Substitutions in a nanobody against a Streptomyces winged helix-turn-helix protein

The starting design was a nanobody (VHH) that sat against a winged helix-turn-helix domain-containing protein from Streptomyces shenzhenensis, mainly through its CDR2 and CDR3 loops. All structures and effects on binding described here came from computation, and none was measured. Residues are numbered sequentially along each chain, not by an antibody scheme.

Target sequence: MTDGHRPAGRLALHPDTRAVTLDGRTVRLSRKEFQLLALFVAEPDTVHTAAELVRRVWHAPPLPEAGPAVDVEVARLRAKLGFPPFLHGRRGAGYRLDASALSEAGPADAEGADPE

Starting nanobody: QVQLQESGGGLVQAGGSLRLSCAASGGTFSSRAMGWFRQAPGKEREFVAASLGIIDFTYYADSVRGRFTISRDNAKNTVYLEMNSLKPEDTAVYYCAASGRFILRLSRPEGYGFWGQGTQVTVSS

A model of the two together, with the target as the first chain:
Amino acid sequence: MTDGHRPAGRLALHPDTRAVTLDGRTVRLSRKEFQLLALFVAEPDTVHTAAELVRRVWHAPPLPEAGPAVDVEVARLRAKLGFPPFLHGRRGAGYRLDASALSEAGPADAEGADPE
Amino acid sequence: QVQLQESGGGLVQAGGSLRLSCAASGGTFSSRAMGWFRQAPGKEREFVAASLGIIDFTYYADSVRGRFTISRDNAKNTVYLEMNSLKPEDTAVYYCAASGRFILRLSRPEGYGFWGQGTQVTVSS
Repeated sequence: MTDGHRPAGRLALHPDTRAVTLDGRTVRLSRKEFQLLALFVAEPDTVHTAAELVRRVWHAPPLPEAGPAVDVEVARLRAKLGFPPFLHGRRGAGYRLDASALSEAGPADAEGADPE
Repeated sequence: QVQLQESGGGLVQAGGSLRLSCAASGGTFSSRAMGWFRQAPGKEREFVAASLGIIDFTYYADSVRGRFTISRDNAKNTVYLEMNSLKPEDTAVYYCAASGRFILRLSRPEGYGFWGQGTQVTVSS
């Protein structure tokens, strides 16, 4: 288990601060970047189309002009995460996060622990 | 530490409706991801629905999408699961869960740090 490949290290989301821990470093995301990453983490190994992301993250009808806004935000997210190999996809094809990038939660988390 | 208490389970006929509640105490509520899971006898605990808290984002297992609705009331520190069009295969113990320090994989039990005791839902034909 532990001596298998870990392609991108541990990815964990911090909702209180919209921060992400990736391989021990903390990255602050915008609201939209965090919302996108949260959806990808919640449903990994699934291709999310721009139309789906407009509907679920922007809460808007999936009009053709809305797709470029999704692509811009995903590009910003990738850049902030250091172009991680576990986040796949491109304009027109949709986006997918590899489940292998995710860490397992511990048995219980201490209340009040803040990763600041 | 967060403590969770489910309520609202019971016996209902197929096609019926039921609303589950999960009261949270002992910790921060409004920013936590909250989830519902269920476990039928002899099966693994399976994901039902999640709400991210800090953002208005919910998502559902395919088997319940369109029939179940997760919602939350931050003033009461409570998350709800409204279950409509119930089927016998929805019979299970339903568990409320809350994220710990990090949001990891919310469709898996490992993504949650705190769990309730469960409430039984039985759907008769």

In CDR2, the binder's L52, I54, I55 and F57 covered the target helix spanning F34 to A42. In CDR3, F102 lay over the target strand A12 to H14, I103 paired its backbone with target L13, and R105 and L106 met target P44 and A42, respectively. S31 in CDR1 hydrogen-bonded to target D16. Each candidate was made from, and compared with, the best design so far, called the incumbent.

S31H+G100R left predicted affinity essentially unchanged and was not kept. H31 preserved the hydrogen bond to target D16. In CDR3, where G100 had no steady partner, R100 reached target D114, and binder R32 formed a salt bridge to the same residue. These additions near the target's acidic C-terminus brought no net benefit.

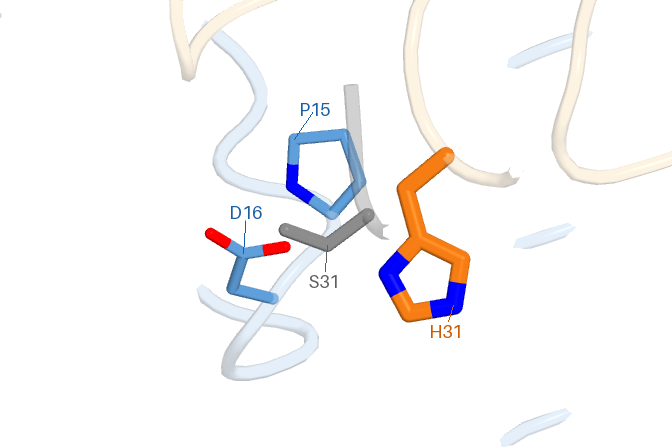
S31H beside target P15 and D16, with the old side chain in gray, the new one in orange and target residues in blue. Only one of the repeated predictions is pictured each time, with dashes for its possible hydrogen bonds; the text follows the consensus of the predictions, so the two can differ.

S31G+F102S lowered predicted affinity, and the model could not place the candidate reliably. Glycine lacks the hydroxyl available to bond with target D16, and serine is too small to cover target A12, L13 and H14 as the phenyl ring had. Either loss could have been responsible.

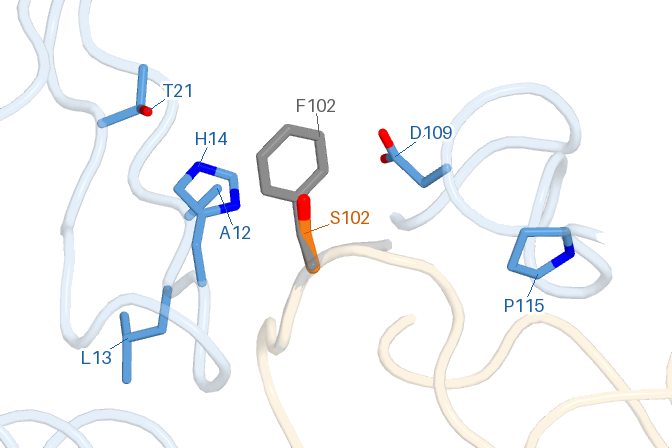
F102S with target A12, L13 and H14.

R105P was predicted to stabilize the complex and became the incumbent. Proline retained the contact with target P44 and added one with target L102. The pose shifted, bringing binder I103 against target A38 and giving binder L106 a backbone hydrogen bond with target A42. A compact, nonpolar ring probably suited this hydrophobic spot better than a long charged chain, and may also have stiffened CDR3.

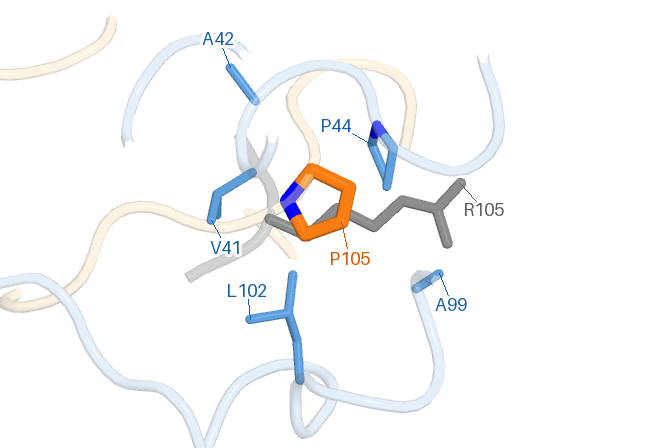
R105P near target A42, P44 and L102.

With I103Y+L106T, the nanobody was less likely to bind, by the model. Both CDR3 positions kept their backbone hydrogen bonds, and T106 still touched target A42. However, I103 had nestled among target L13, P15, F34, A38 and V41, whereas Y103 missed F34 and V41. A flat ring with a polar tip may fit this hydrophobic pocket poorly, although the threonine could also have contributed.

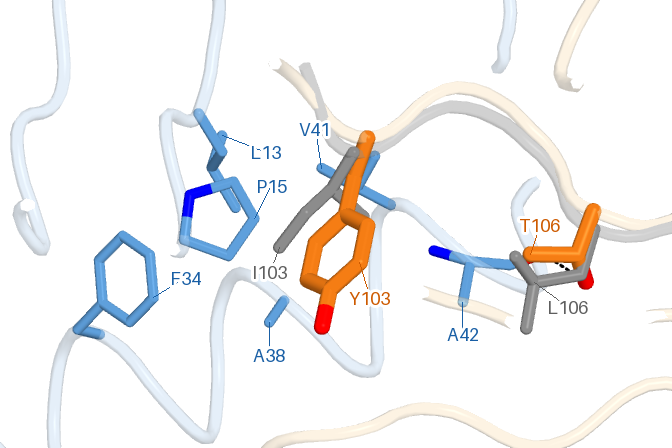
I103Y+L106T with target L13, P15, F34, A38, V41 and A42.

Predicted affinity was also lower for F102R+I103F. R102 only grazed target L13 and H14, where phenylalanine had rested on A12 and H14. F103 kept its backbone pairing but, in a shifted pose, lost target P15, F34 and A38. This again suggested a poor fit for an aromatic ring at 103, without excluding a cost from the arginine.

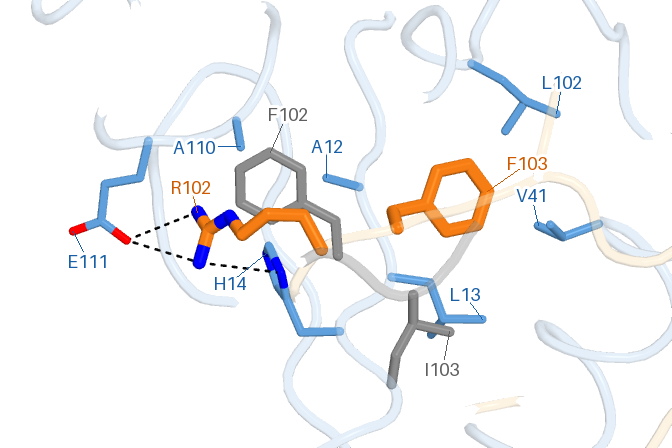
F102R+I103F near target A12, L13, H14 and V41, with the old binder laid onto the new pose.

I55V made no appreciable difference to predicted affinity, and the incumbent stood. The shorter CDR2 side chain still met target Q35 but no longer reached L39. The backbone hydrogen bond from binder T58 to target R56 also disappeared, so neither contact seemed essential in this design.

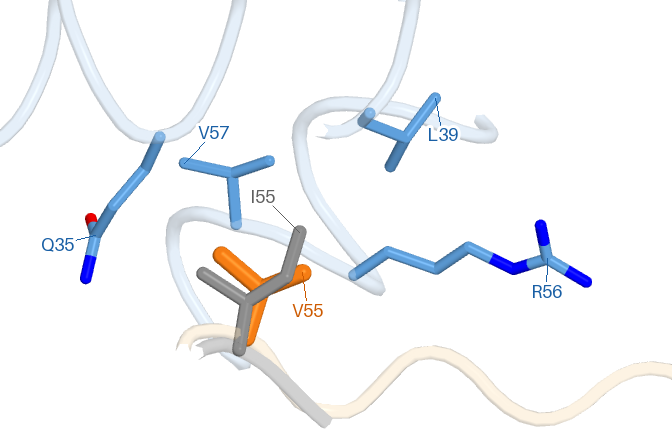
I55V beside target Q35 and L39.

L106K+F114I was predicted to destabilize the complex severely, leaving no dependable pose. Binder L106 had lain against target A42, and F114, at the end of CDR3, against target G112. A charge beside the alanine may have been costly, or the missing ring may have unsettled the loop, but the two effects were not separated.

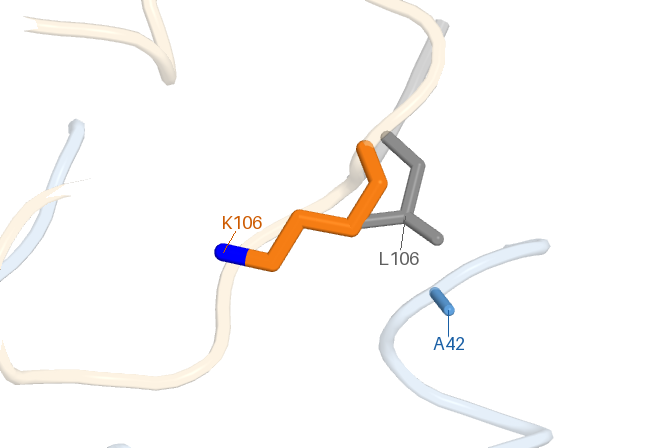
L106K next to target A42.

G100V+F102K raised predicted affinity, and both substitutions were carried forward. G100 had scarcely reached target D109, while valine made contact with D109 and A110. K102 traded the phenyl ring's contacts with target A12 and H14 for a salt bridge to D109 and hydrogen bonds to S103 and the backbone of E104. Binder R101 also gained a salt bridge to target D16. A flexible, positively charged side chain plausibly suited this acidic stretch, though the gain belonged to the pair.

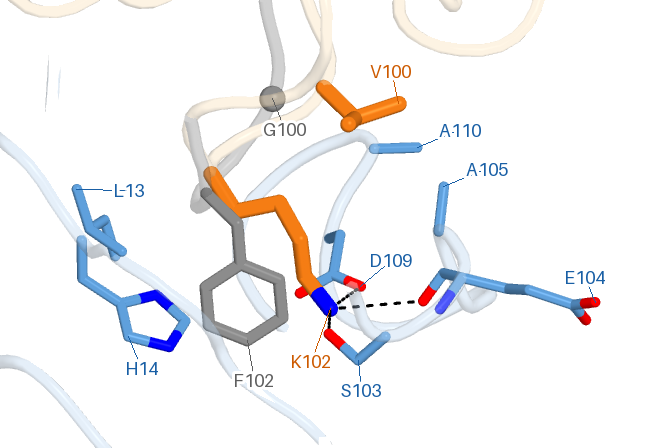
G100V+F102K with target S103, E104, D109 and A110.

I55P+K102P made binding much less likely, by the model, which found no convincing placement. Proline at 102 could not reproduce lysine's bonds to target S103, E104 and D109. At 55, it replaced a side chain resting on target Q35. Because proline restricts the backbone and has no amide hydrogen, either substitution could also have distorted its loop.

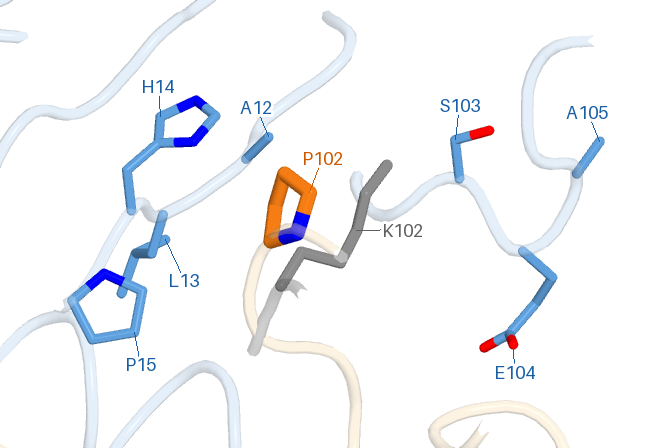
K102P near target H14, S103 and E104.

For I55V+R101I, predicted affinity fell sharply and the pose was unresolved. Binder I55 had touched target Q35, while R101 had formed a salt bridge with target D16 and backbone hydrogen bonds with H14 and D109. Since I55V alone had been neutral in an earlier incumbent, removing the arginine's charge was the likelier cause.

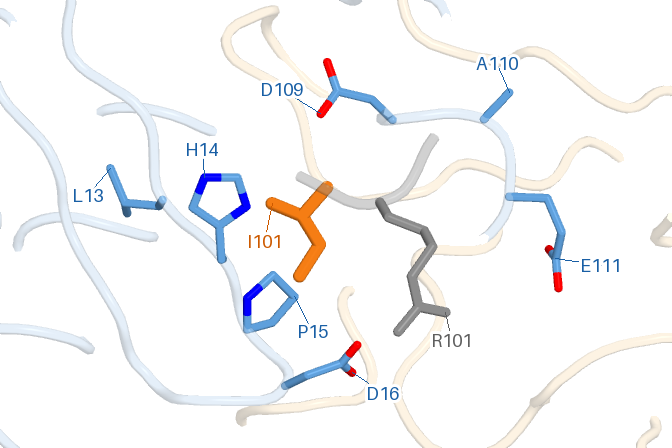
R101I near target H14, D16 and D109, with the variant laid onto the earlier design's pose.

P105R was predicted to destabilize the complex strongly, and no reliable pose emerged. This reversion removed the proline that sat against target P44 and L102, supporting its value there. The starting design had accommodated arginine, so the loop may have come to depend more on proline once V100 and K102 were present.

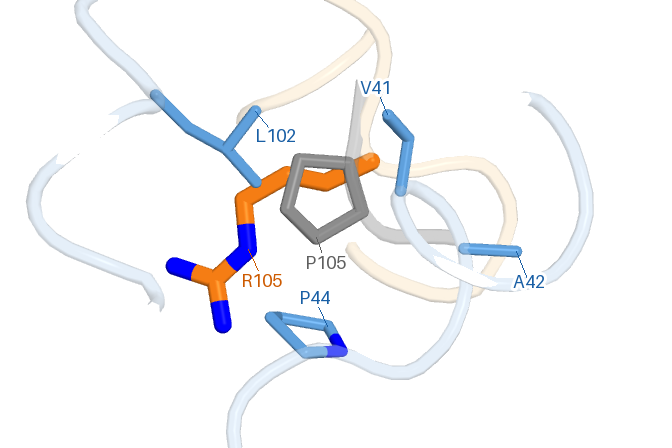
P105R near target P44 and L102.

I103L+G113A gave much higher predicted affinity and became the incumbent. Leucine kept the backbone pairing with target L13 and the contacts with L13, P15 and V41, while exchanging F34 for A38. In CDR3, binder A113 touched target A110, where glycine had had no steady partner. Binder S31 and R101 lost hydrogen bonds to target D16 and H14, respectively. A better pocket fit or a less flexible loop may have helped, but the contacts alone did not explain so large a gain.

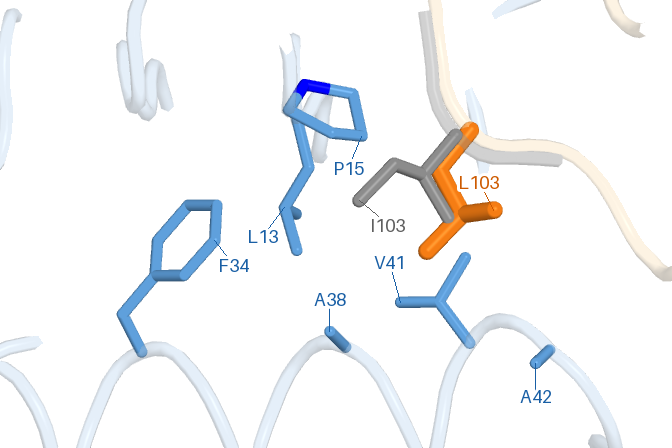
I103L among target L13, P15, F34, A38 and V41.

I54S+I55P left the nanobody far less likely to bind, by the model, with no trustworthy pose. Binder I54 had covered target P15 and F34, and I55 had covered Q35 and L39. A small polar residue followed by proline probably stripped away hydrophobic contact and may have reshaped CDR2.

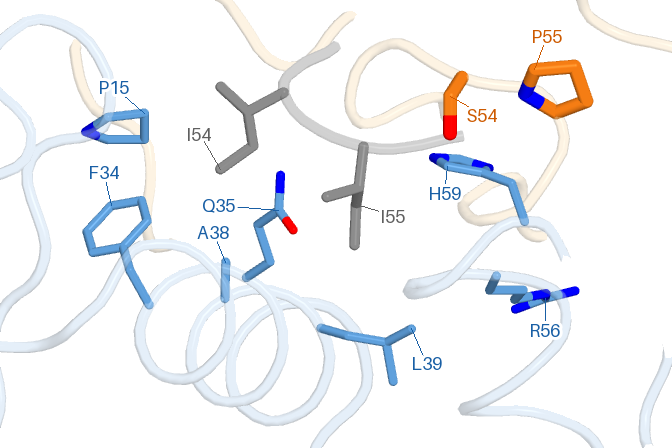
I54S+I55P near target P15, F34, Q35 and L39, with the variant laid onto the earlier design's pose.

Predicted affinity was much lower with L52Y+L103M. L52 had rested on target A38 and A42, but tyrosine left both and touched P15 instead. M103 retained all of leucine's contacts and added target A42. The alanine surface may have had too little room for tyrosine, although a penalty from the more flexible methionine could not be ruled out.

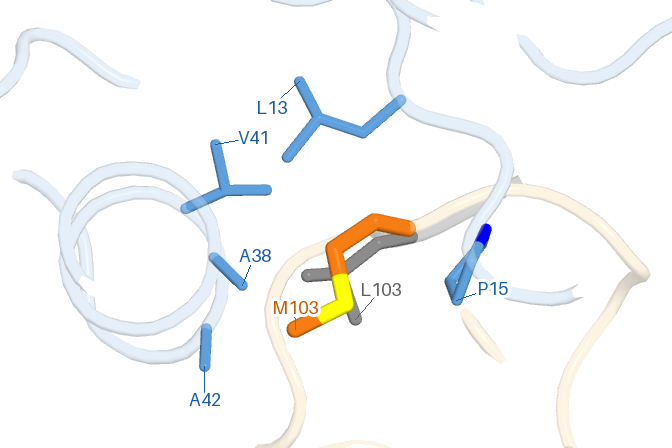
L103M among target L13, P15, A38, V41 and A42.

K102R+L104Y was predicted to destabilize the complex. Arginine kept the salt bridge to target D109 but lost lysine's hydrogen bond to S103 and its contact with H14. Whereas binder L104 had touched only target A105, tyrosine hydrogen-bonded to the backbone of S103, E104 and A105. Binder R101, however, lost its salt bridge to target D16, and the new bonds apparently did not offset these losses.

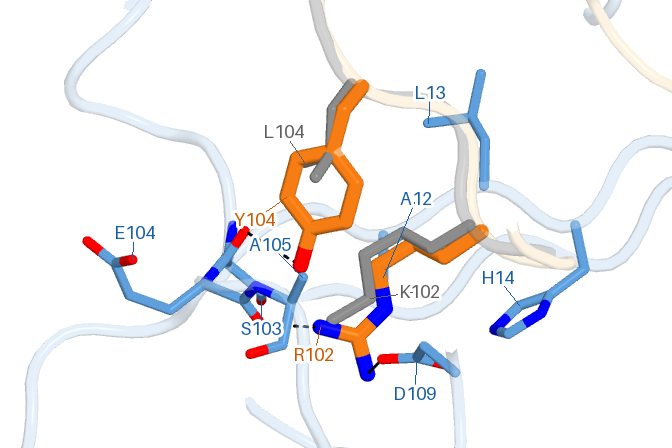
K102R+L104Y with target H14, S103, E104, A105 and D109.

F57I reduced predicted affinity. The phenyl ring had spanned target L39, A42, E43 and R56, of which isoleucine reached only L39. Nearby, binder I54 lost target F34 and I55 lost L39, and a new salt bridge from binder R108 to target D45 did not compensate. The broad ring therefore appeared to support the packing of CDR2 as a whole.

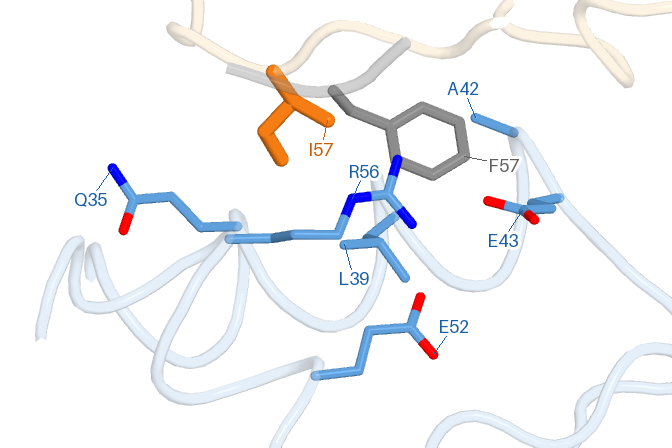
F57I with target L39, A42, E43 and R56.

The best design overall was the I103L+G113A candidate, which carried G100V+F102K+I103L+R105P+G113A relative to the start. Its predicted affinity was far higher than that of the starting design, and its interface was modelled with confidence.

Final nanobody: QVQLQESGGGLVQAGGSLRLSCAASGGTFSSRAMGWFRQAPGKEREFVAASLGIIDFTYYADSVRGRFTISRDNAKNTVYLEMNSLKPEDTAVYYCAASVRKLLPLSRPEGYAFWGQGTQVTVSS

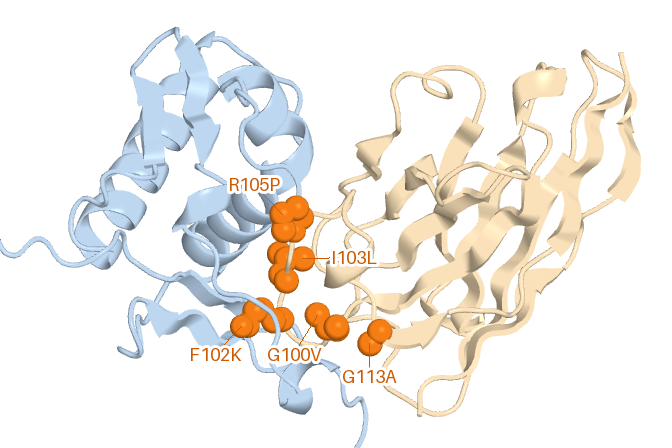
The final complex, with the target in pale blue, the binder in pale orange and side chains that differ from the start as orange spheres.

The predictions favored a binder that covered the target's F34 to A42 helix with hydrophobic side chains and met its acidic residues with positive charge. In CDR2, that meant an aromatic ring at 57 and aliphatic residues at 52, 54 and 55, with valine tolerated at 55 when introduced alone. In CDR3, it meant leucine at 103 in the pocket by target L13, proline at 105 against target P44 and L102, and leucine at 106 on target A42. Binder R101 and K102 supplied the charges for target D16 and D109, while the small nonpolar V100 and A113 met target A110.

The clearest substitutions to avoid, each tested alone, were arginine at 105 and isoleucine at 57. Evidence from paired substitutions also argued, less directly, against aromatic rings at 52 or 103, proline at 55 or 102, polar or charged residues at 54 or 106, and loss of the charge at 101.